Interface mutations in a minibinder against a Verrucomicrobium type III secretion system chaperone

Target chaperone sequence: MTDSLSETVDAVCEEVGLSRPAPDGAGNFAFEVDGVPLRLSRIQDGKIVFAGIIGLADDLAQIRRQPLGVLLSDCLVLSGARFSKLATAESLCFEPGTRELFLWRRFDGELRSVSDGLAAIESLLNETSFWRQWLGAN

Starting 84-residue minibinder sequence: GRIIDVLKLLQRSLEMAKEYFKGDKKKVKKIKEIMKKVKKMKKKYEESDEPETDDSLVYVAYIVTEVIHAVVAEDFDEALRTLS

Co-folded model of the target and the binder:
Amino acid sequence: MTDSLSETVDAVCEEVGLSRPAPDGAGNFAFEVDGVPLRLSRIQDGKIVFAGIIGLADDLAQIRRQPLGVLLSDCLVLSGARFSKLATAESLCFEPGTRELFLWRRFDGELRSVSDGLAAIESLLNETSFWRQWLGAN
Amino acid sequence: GRIIDVLKLLQRSLEMAKEYFKGDKKKVKKIKEIMKKVKKMKKKYEESDEPETDDSLVYVAYIVTEVIHAVVAEDFDEALRTLS
Repeated sequence: MTDSLSETVDAVCEEVGLSRPAPDGAGNFAFEVDGVPLRLSRIQDGKIVFAGIIGLADDLAQIRRQPLGVLLSDCLVLSGARFSKLATAESLCFEPGTRELFLWRRFDGELRSVSDGLAAIESLLNETSFWRQWLGAN
Repeated sequence: GRIIDVLKLLQRSLEMAKEYFKGDKKKVKKIKEIMKKVKKMKKKYEESDEPETDDSLVYVAYIVTEVIHAVVAEDFDEALRTLS
């Protein structure tokens, strides 16, 4: 009946005392934990993707006093050094439509329990917070 | 320069993906096709006399993130379309 994405969102909201957001037209969820915007969605094969929003790339480039291309390339190179183990499956992404820089992570295989979902979100939140602080997004 | 560095990162990521999926012949074949397109793109920039512009670096960074994202999502056809 209830899919694992919806159950994970319910559990996260209950754990942190947040009101559950309504899903969008594609069944994806957006909410904040400790000031960090998160998005949860489903991709092909029913796998779950978690995204942590680092910030608007233009704003980050301005904060760091760098051209946008330099910011993006430096971030990609740094993320590659952290990418030495594919098992974590996190990647740094830039969305040209929204101009957001974000970290997204595929939950490898399946979301078998709420505790697995909570652990995955906690890990993503920590890594997104690292990027936000390192880049000066606060 | 920076364009080549970012494309080398993409090549390394694709090698890791190939190893991760090595038990699946169809996926490995698709990853090898993607790797060939990336090599061609890198060679194009290596042979160019034009200086790097910020717009070109943003474009390449976008392509690299889109390809990595597509490969991680196992949407190899999207990765190929992005490189077309």

Every structure here was modelled, and every verdict on binding is a prediction from those models rather than a measurement. The site comprised a helical stretch of the target, including Leu72, Ser73 and Leu76, and neighbouring strands bearing Cys93, Trp104 and Arg106. Binder helix 1 lay mainly along the helical part, while helix 3 spanned both. Each variant was made from the running best, initially the starting design, and compared with it. All mutations were in the binder.

The first variant changed Val72 to Gln late in helix 3, where the valine rested on target Trp104 and made a backbone hydrogen bond to target Arg106. The mutation was predicted to be neutral for binding and was not kept. Glutamine preserved that bond but left Trp104 for target Leu86 and Ala89, and hydrogen-bonded to target Ser91 and the Glu90 backbone. The polar gains may simply have offset the lost aromatic contact.

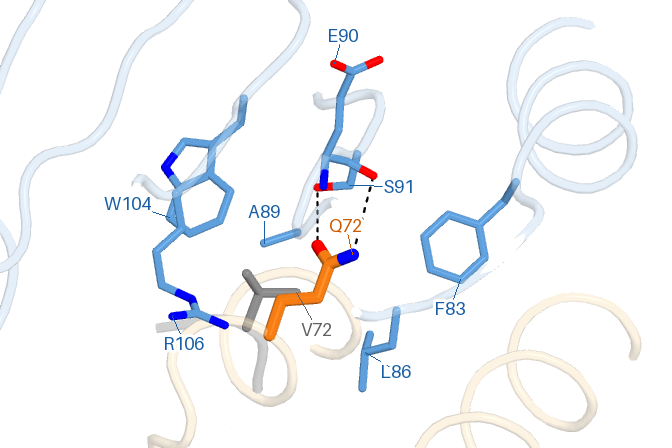
Val72 to Gln, with the old side chain gray, the new one orange and target residues, including Ser91, Trp104 and Arg106, blue. Here and below, any dashes link polar atoms that lie close in one sampled model; only those that persist from model to model count as bonds in the text.

Leu57 to Val was paired with Ile68 to Pro, both in helix 3. Leu57 lay against target Gly69, Val70 and Ser73, whereas Ile68 only grazed target Phe83 and Ser91. The variant was predicted to bind far less tightly than the running best, and no reliable bound arrangement emerged. Proline probably disrupted the helix, although the shorter side chain at 57 may have contributed.

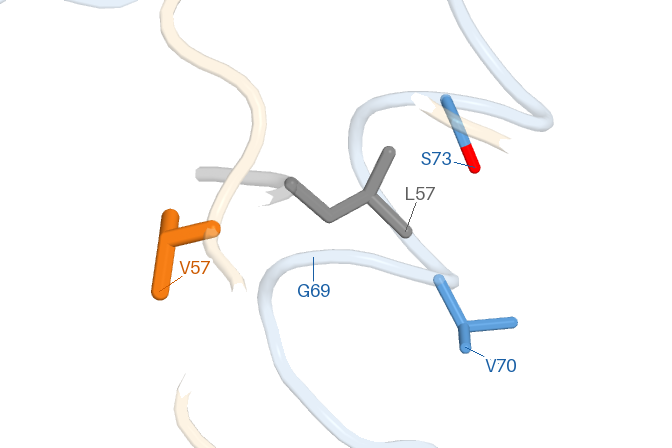
Leu57 to Val, overlaid on the earlier design's pose, with target Gly69, Val70 and Ser73.

Ala17 to Gly in helix 1 came with Asp54 to Ile in helix 3. Ala17 brushed target Leu86, and Asp54 touched target Pro67 while hydrogen-bonding to the backbone of target Gly69. With both in place, the binder was expected to bind much worse, and it could not be placed with confidence. Isoleucine cannot form a side-chain hydrogen bond and glycine tends to loosen helices, so either could have been responsible.

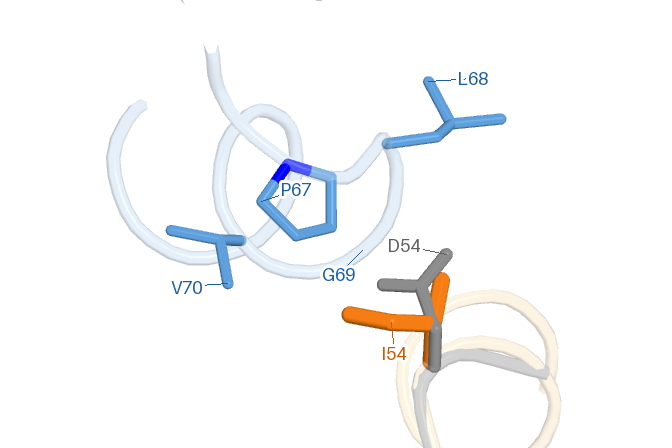
Asp54 to Ile, overlaid on the earlier design's pose, with target Pro67 through Val70.

Asp54 to Leu and Glu74 to Gln altered opposite ends of helix 3. Besides the Asp54 bond to target Gly69, they affected a loop glutamate that formed salt bridges with target Lys47 and Arg106, close to the like-charged target Asp45. The pair was predicted to be strongly detrimental, leaving the binding geometry uncertain. Removing both carboxylates presumably cost more than any relief of repulsion returned.

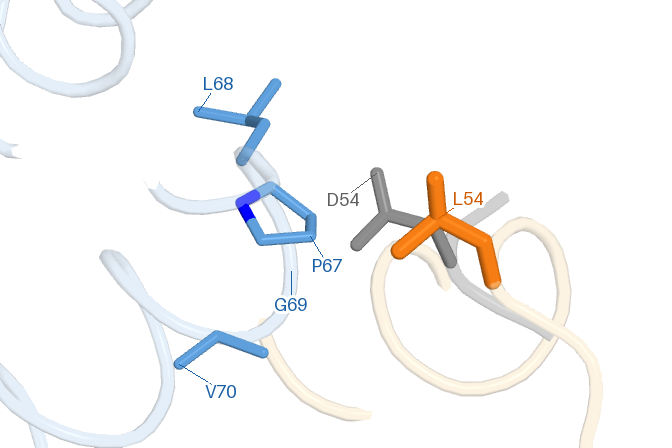
Asp54 to Leu beside target Pro67, Leu68, Gly69 and Val70.

Val6 to Gln replaced a helix 1 residue that sat against target Ser73. The modelled complex was less tight than the running best. Glutamine reached target Leu76 as well as Ser73, but binder Leu57 lost its own contact with Ser73. A polar amide may be poorly suited to lying against the hydrocarbon of Leu76.

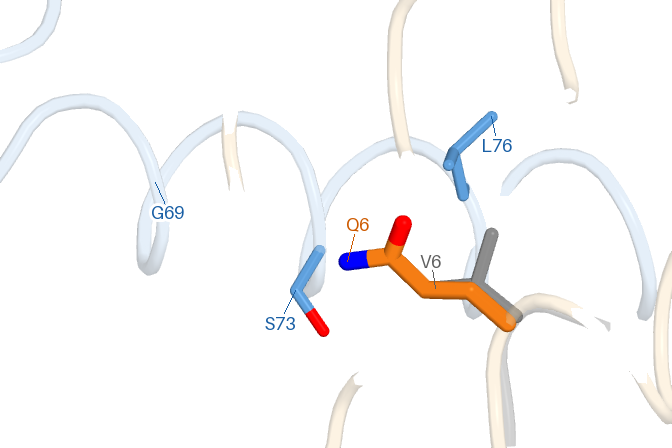
Val6 to Gln with target Gly69, Ser73 and Leu76.

Asp5 to Gln changed the adjacent helix 1 position, which had no persistent contact with the target. The resulting binder was expected to bind about as well as before. Glutamine came to rest on target Val77, a contact apparently too peripheral to matter.

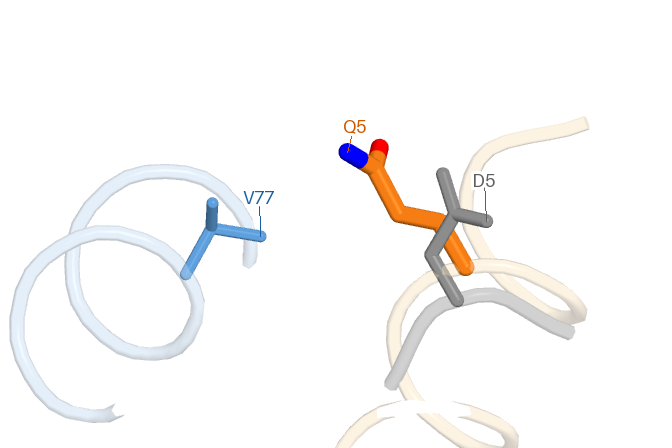
Asp5 to Gln near target Val77.

Met16 to Val in helix 1 was combined with Asp54 to Leu. Met16 lay on target Phe83 and Ser84, and Asp54 engaged target Pro67 and Gly69. The combination was predicted to harm binding severely and gave no dependable pose. Every variant replacing Asp54 with a hydrophobic residue had thus fared badly, suggesting that its hydrogen bond mattered, though each carried a second mutation.

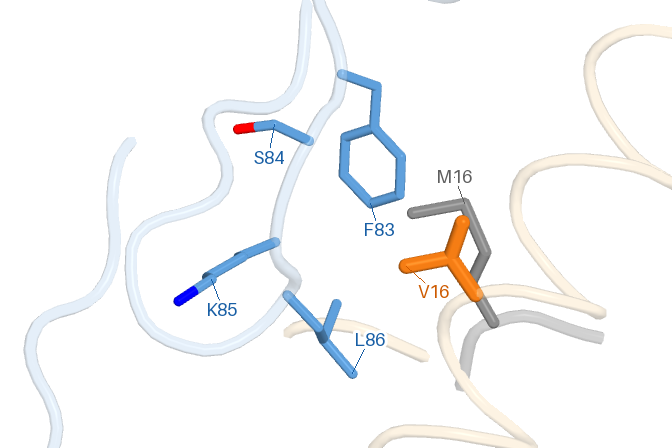
Met16 to Val with target Phe83, Ser84, Lys85 and Leu86.

Leu57 to Ala and Tyr62 to Arg both fell in helix 3, where the leucine covered target Gly69, Val70 and Ser73 and the tyrosine leaned on target Pro96. Computed binding was far weaker than for the running best, and the new contacts could not be assigned. Alanine offers less nonpolar surface, and arginine puts a charge in place of an aromatic ring; either may have undermined the packing.

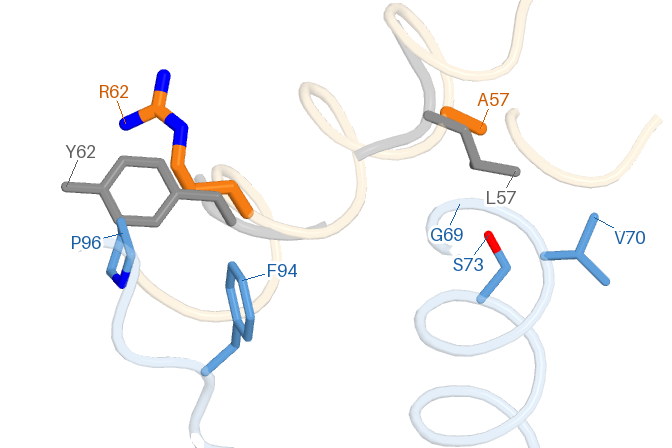
Leu57 to Ala and Tyr62 to Arg with target Gly69, Val70, Ser73, Phe94 and Pro96.

Tyr20 to Val replaced a helix 1 side chain that touched target Leu86 and hydrogen-bonded to target Asp108. With valine in place, the binder was predicted to bind worse. Position 20 no longer held any lasting contact, and binder Met16 and Leu57 lost touch with target Ser84 and Ser73, respectively. The tyrosine's reach and hydroxyl probably helped to seat helix 1.

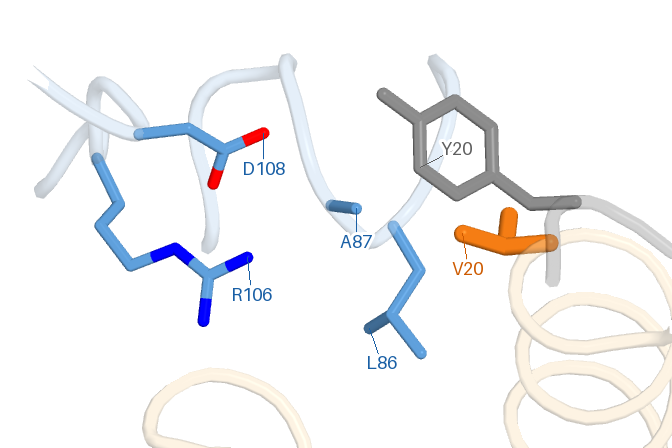
Tyr20 to Val with target Leu86, Ala87, Arg106 and Asp108.

Arg2 to Phe accompanied Ile68 to Tyr. At the start of helix 1, Arg2 touched target Val70, hydrogen-bonded to target Ser73 and formed a salt bridge with target Asp74; Ile68 scarcely met target Phe83 and Ser91. The mutations were predicted to be highly detrimental, and the starting design remained the running best. No trustworthy pose was obtained, but loss of the arginine's polar bonds and crowding by tyrosine were both plausible causes.

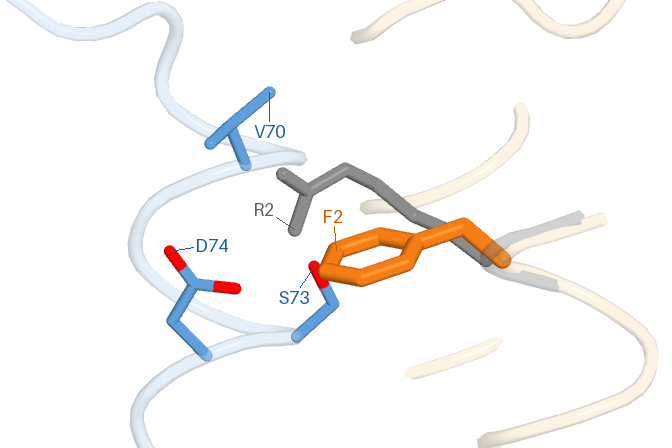
Arg2 to Phe, overlaid on the earlier design's pose, with target Val70, Ser73 and Asp74.

His69 to Arg changed a helix 3 residue that lay on target Cys93 and Trp104 and hydrogen-bonded to the latter. The variant was predicted to bind more tightly and became the running best. Arginine retained both packing partners without the hydrogen bond, so the contacts alone did not explain the gain. Its long, positively charged side chain may have suited the tryptophan ring or the nearby target Glu95.

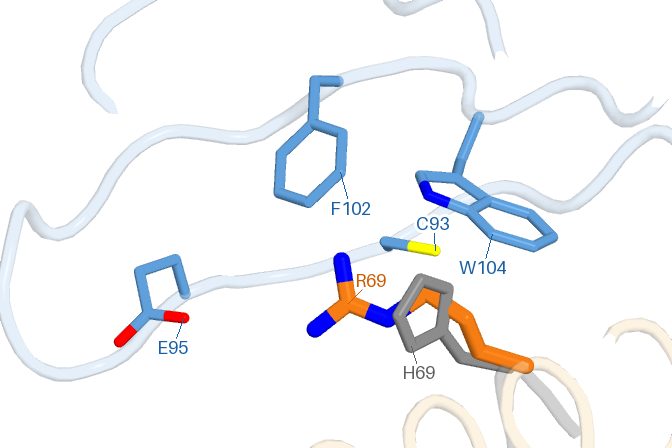
His69 to Arg with target Cys93, Glu95, Phe102 and Trp104.

On this background, Arg2 to Tyr was paired with Arg69 to Lys. Arg2 engaged target Val70, Ser73 and Asp74, and Arg69 covered target Cys93 and Trp104. The binder carrying both was expected to bind far worse. Lysine kept the same partners, whereas tyrosine touched Val70 and Ser73 with neither the hydrogen bond nor the salt bridge. This pointed toward position 2 without isolating it.

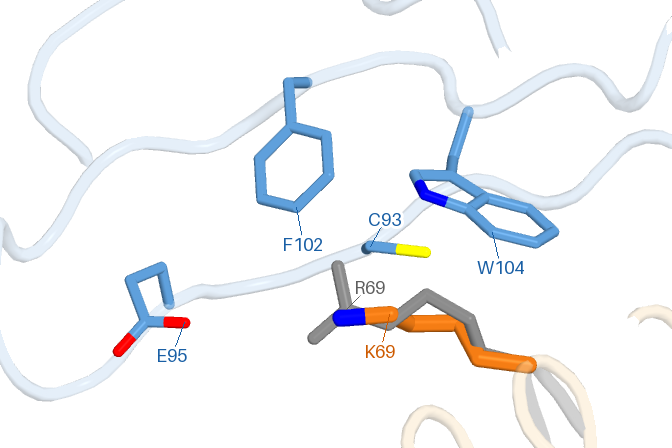
Arg69 to Lys with target Cys93, Glu95, Phe102 and Trp104.

Leu57 to Tyr and Thr65 to Phe placed aromatic rings in helix 3, where Leu57 had met target Gly69 and Ser73, and Thr65 target Leu76 and Cys93. The predicted effect on binding was a large loss. Phe65 extended to target Leu72, Leu92 and Phe94, and Tyr57 lay on Gly69 and hydrogen-bonded to its backbone. Binder Ala17 and Val58 also gained contacts. However, binder Arg2 lost its bond to target Ser73, and binder Tyr20 and Asp54 parted from target Ala87 and Pro67, respectively. One or both rigid rings may have shifted the binder at the expense of its wider fit.

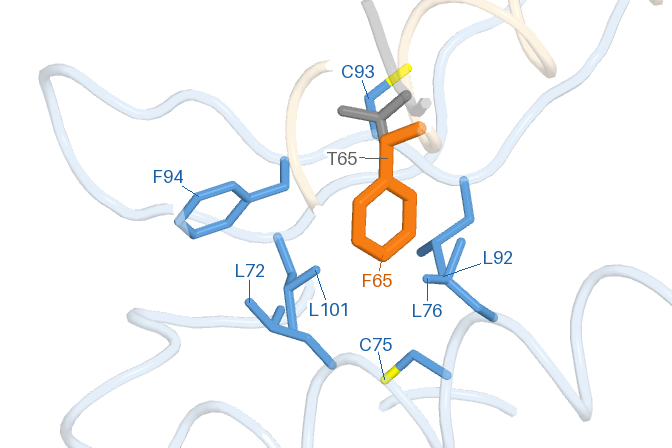
Thr65 to Phe among target Leu72, Leu76, Leu92, Cys93 and Phe94.

Met16 to Trp enlarged a helix 1 residue that rested on target Phe83. The modelled complex was about as tight as the running best, and the mutation was not retained. Tryptophan only skimmed target Phe83 and Ser84, while binder Asp54 lost contact with target Pro67. Close packing at position 16 therefore seemed dispensable.

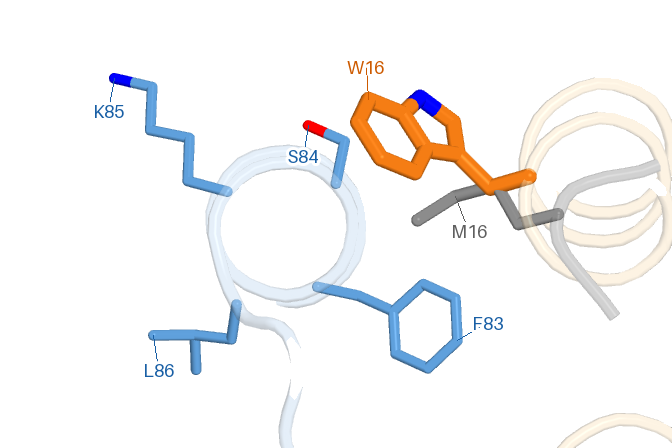
Met16 to Trp beside target Phe83 through Leu86.

Leu9 to Trp in helix 1 came with Glu74 to Phe in the loop. In the running best, Leu9 touched target Leu76, and Glu74 made only glancing contact with target Lys47 and Arg106. With both mutations, binding was expected to be about the same, and neither was kept. Trp9 met target Val77 and Gly80, and Phe74 grazed target Arg106 and Asp108. Binder Val72 gained contact with target Phe83 but lost its backbone bond to Arg106, so small gains and losses may have cancelled.

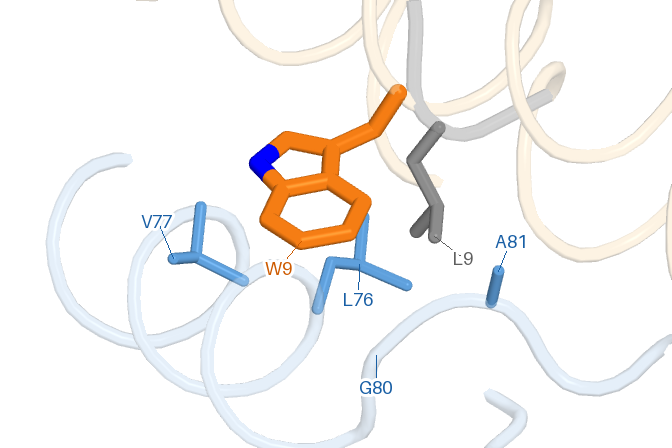
Leu9 to Trp with target Leu76, Val77, Gly80 and Ala81.

Val6 to Leu in helix 1 was combined with Thr65 to Met in helix 3. Val6 touched target Ser73, and Thr65 touched target Leu76 and Cys93. The pair was predicted to be strongly beneficial and was carried forward with Arg69 as the running best. Leu6 added contact with Leu76, while Met65 spread across target Leu72, Leu76, Leu92, Cys93 and Phe94. Binder Leu57 regained target Val70, although Arg2 lost its bond to target Ser73 and Val58 its contact with target Leu72.

Fuller burial of the nonpolar patch between the target's helix and strands was the likely reason, but neither mutation was tested alone. Phe65 had reached the same target residues as Met65, and Gln6 the same as Leu6, in variants with poorer predictions. Side-chain flexibility, polarity and accompanying mutations therefore appeared to matter as well as reach.

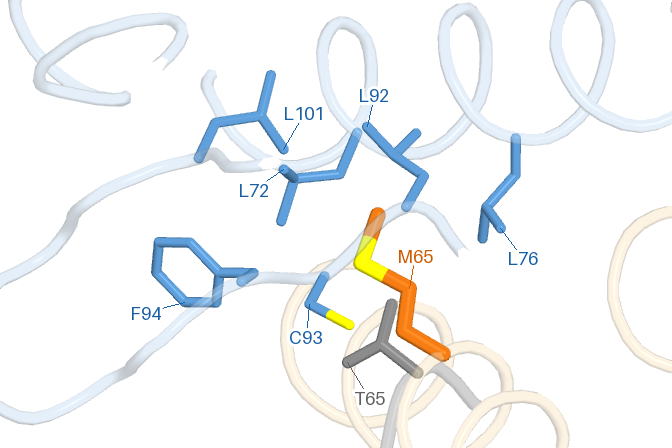
Thr65 to Met among target Leu72, Leu76, Leu92, Cys93, Phe94 and Leu101.

Arg69 to Lys was next paired with Ala73 to Gly. Arg69 lay on target Cys93 and Trp104, and Ala73, at the end of helix 3, touched Trp104 and made a backbone hydrogen bond to target Arg106. The variant was predicted to bind about as tightly as the running best and was not adopted. Lysine kept both partners, and glycine kept the backbone bond while losing Trp104. This tolerance of lysine suggested that Arg2 to Tyr had driven the loss in the earlier Lys69 variant, although the backgrounds differed.

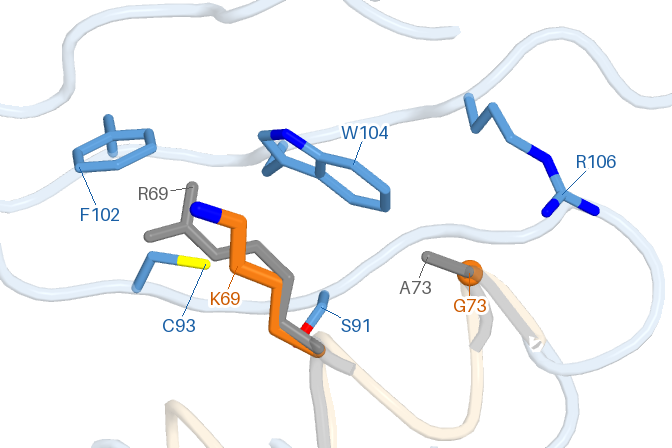
Arg69 to Lys and Ala73 to Gly with target Cys93, Trp104 and Arg106.

Asp5 to Gln recurred on the updated running best, where the aspartate still lacked a stable target contact. The binder was again expected to bind much the same, and Asp5 stayed. Glutamine just brushed target Val77, while binder Met16 gained target Ser84 and binder Tyr62 lost target Phe94. Position 5 appeared marginal on both backgrounds.

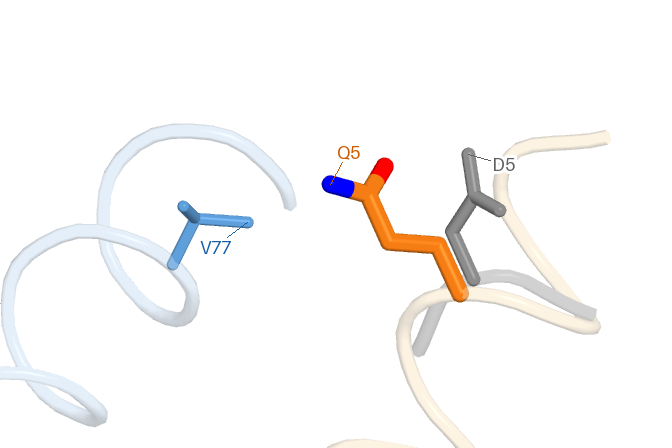
Asp5 to Gln alongside target Val77.

Leu57 to Ile came with Ala73 to Gly. Leu57 covered target Gly69 and Val70, and Ala73 engaged target Trp104 and Arg106. Together they were predicted to be neutral, and the running best stood. Isoleucine retained only Gly69, glycine made little contact, and binder Val58 recovered target Leu72, perhaps in compensation. A nonpolar side chain of leucine's size seemed acceptable at 57.

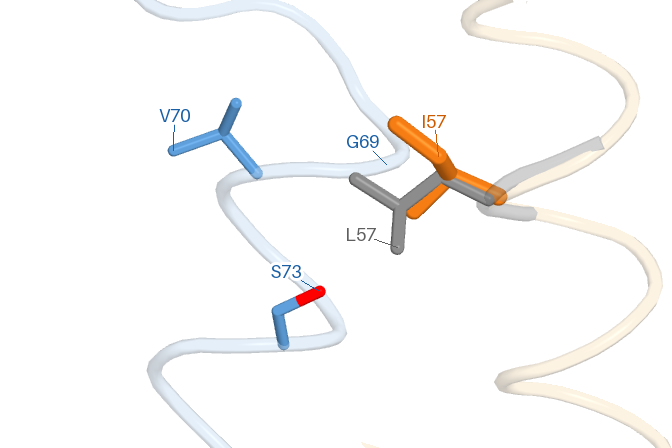
Leu57 to Ile with target Gly69, Val70 and Ser73.

The best design overall carried Val6 to Leu, Thr65 to Met and His69 to Arg. It was predicted to bind far better than the starting design, and its interface was modelled with confidence.

Final sequence: GRIIDLLKLLQRSLEMAKEYFKGDKKKVKKIKEIMKKVKKMKKKYEESDEPETDDSLVYVAYIVMEVIRAVVAEDFDEALRTLS

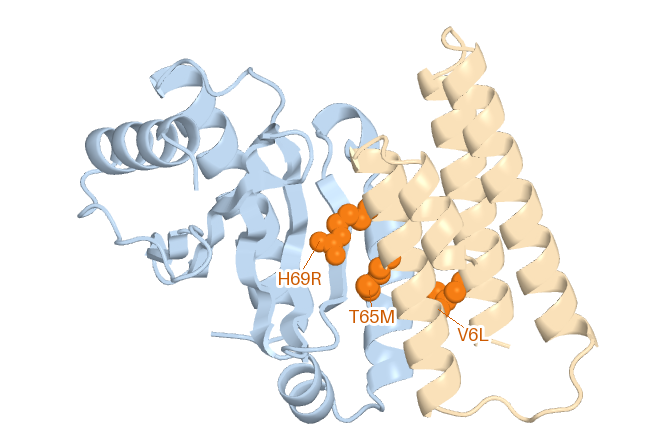
The whole final complex, with the target pale blue, the binder pale orange and the mutated side chains Leu6, Met65 and Arg69 as orange spheres.

For this target, the predictions favored a nonpolar centre with polar anchors at its edges. At the centre, they favored leucine at binder position 6 together with flexible methionine at 65, both meeting target Leu76, with the methionine reaching the strand from Leu92 to Phe94. Binder Leu57, Val58, Ala61, Tyr62 and Val64 supplied the surrounding packing. Over target Trp104, binder position 69 did best with a long, positively charged side chain: arginine improved on histidine, and lysine was tolerated in one pairing. At the edges, the predictions favored keeping Arg2 opposite target Asp74, Asp54 at the target Gly69 backbone and Tyr20 against target Leu86, though only Tyr20 was tested alone. Binder residues 72 to 74 held target Arg106 but accepted several substitutions, as positions 5, 9 and 16 each accepted one.

The predictions argued against glutamine at 6 and a short side chain at 20. On the less direct evidence of paired mutations, they also disfavored an uncharged aromatic at 2, hydrophobic residues at 54, smaller or aromatic residues at 57, arginine at 62, and proline or tyrosine at 68. Added contacts alone were a poor guide to predicted affinity, especially when bulky side chains arrived at the cost of the surrounding anchors.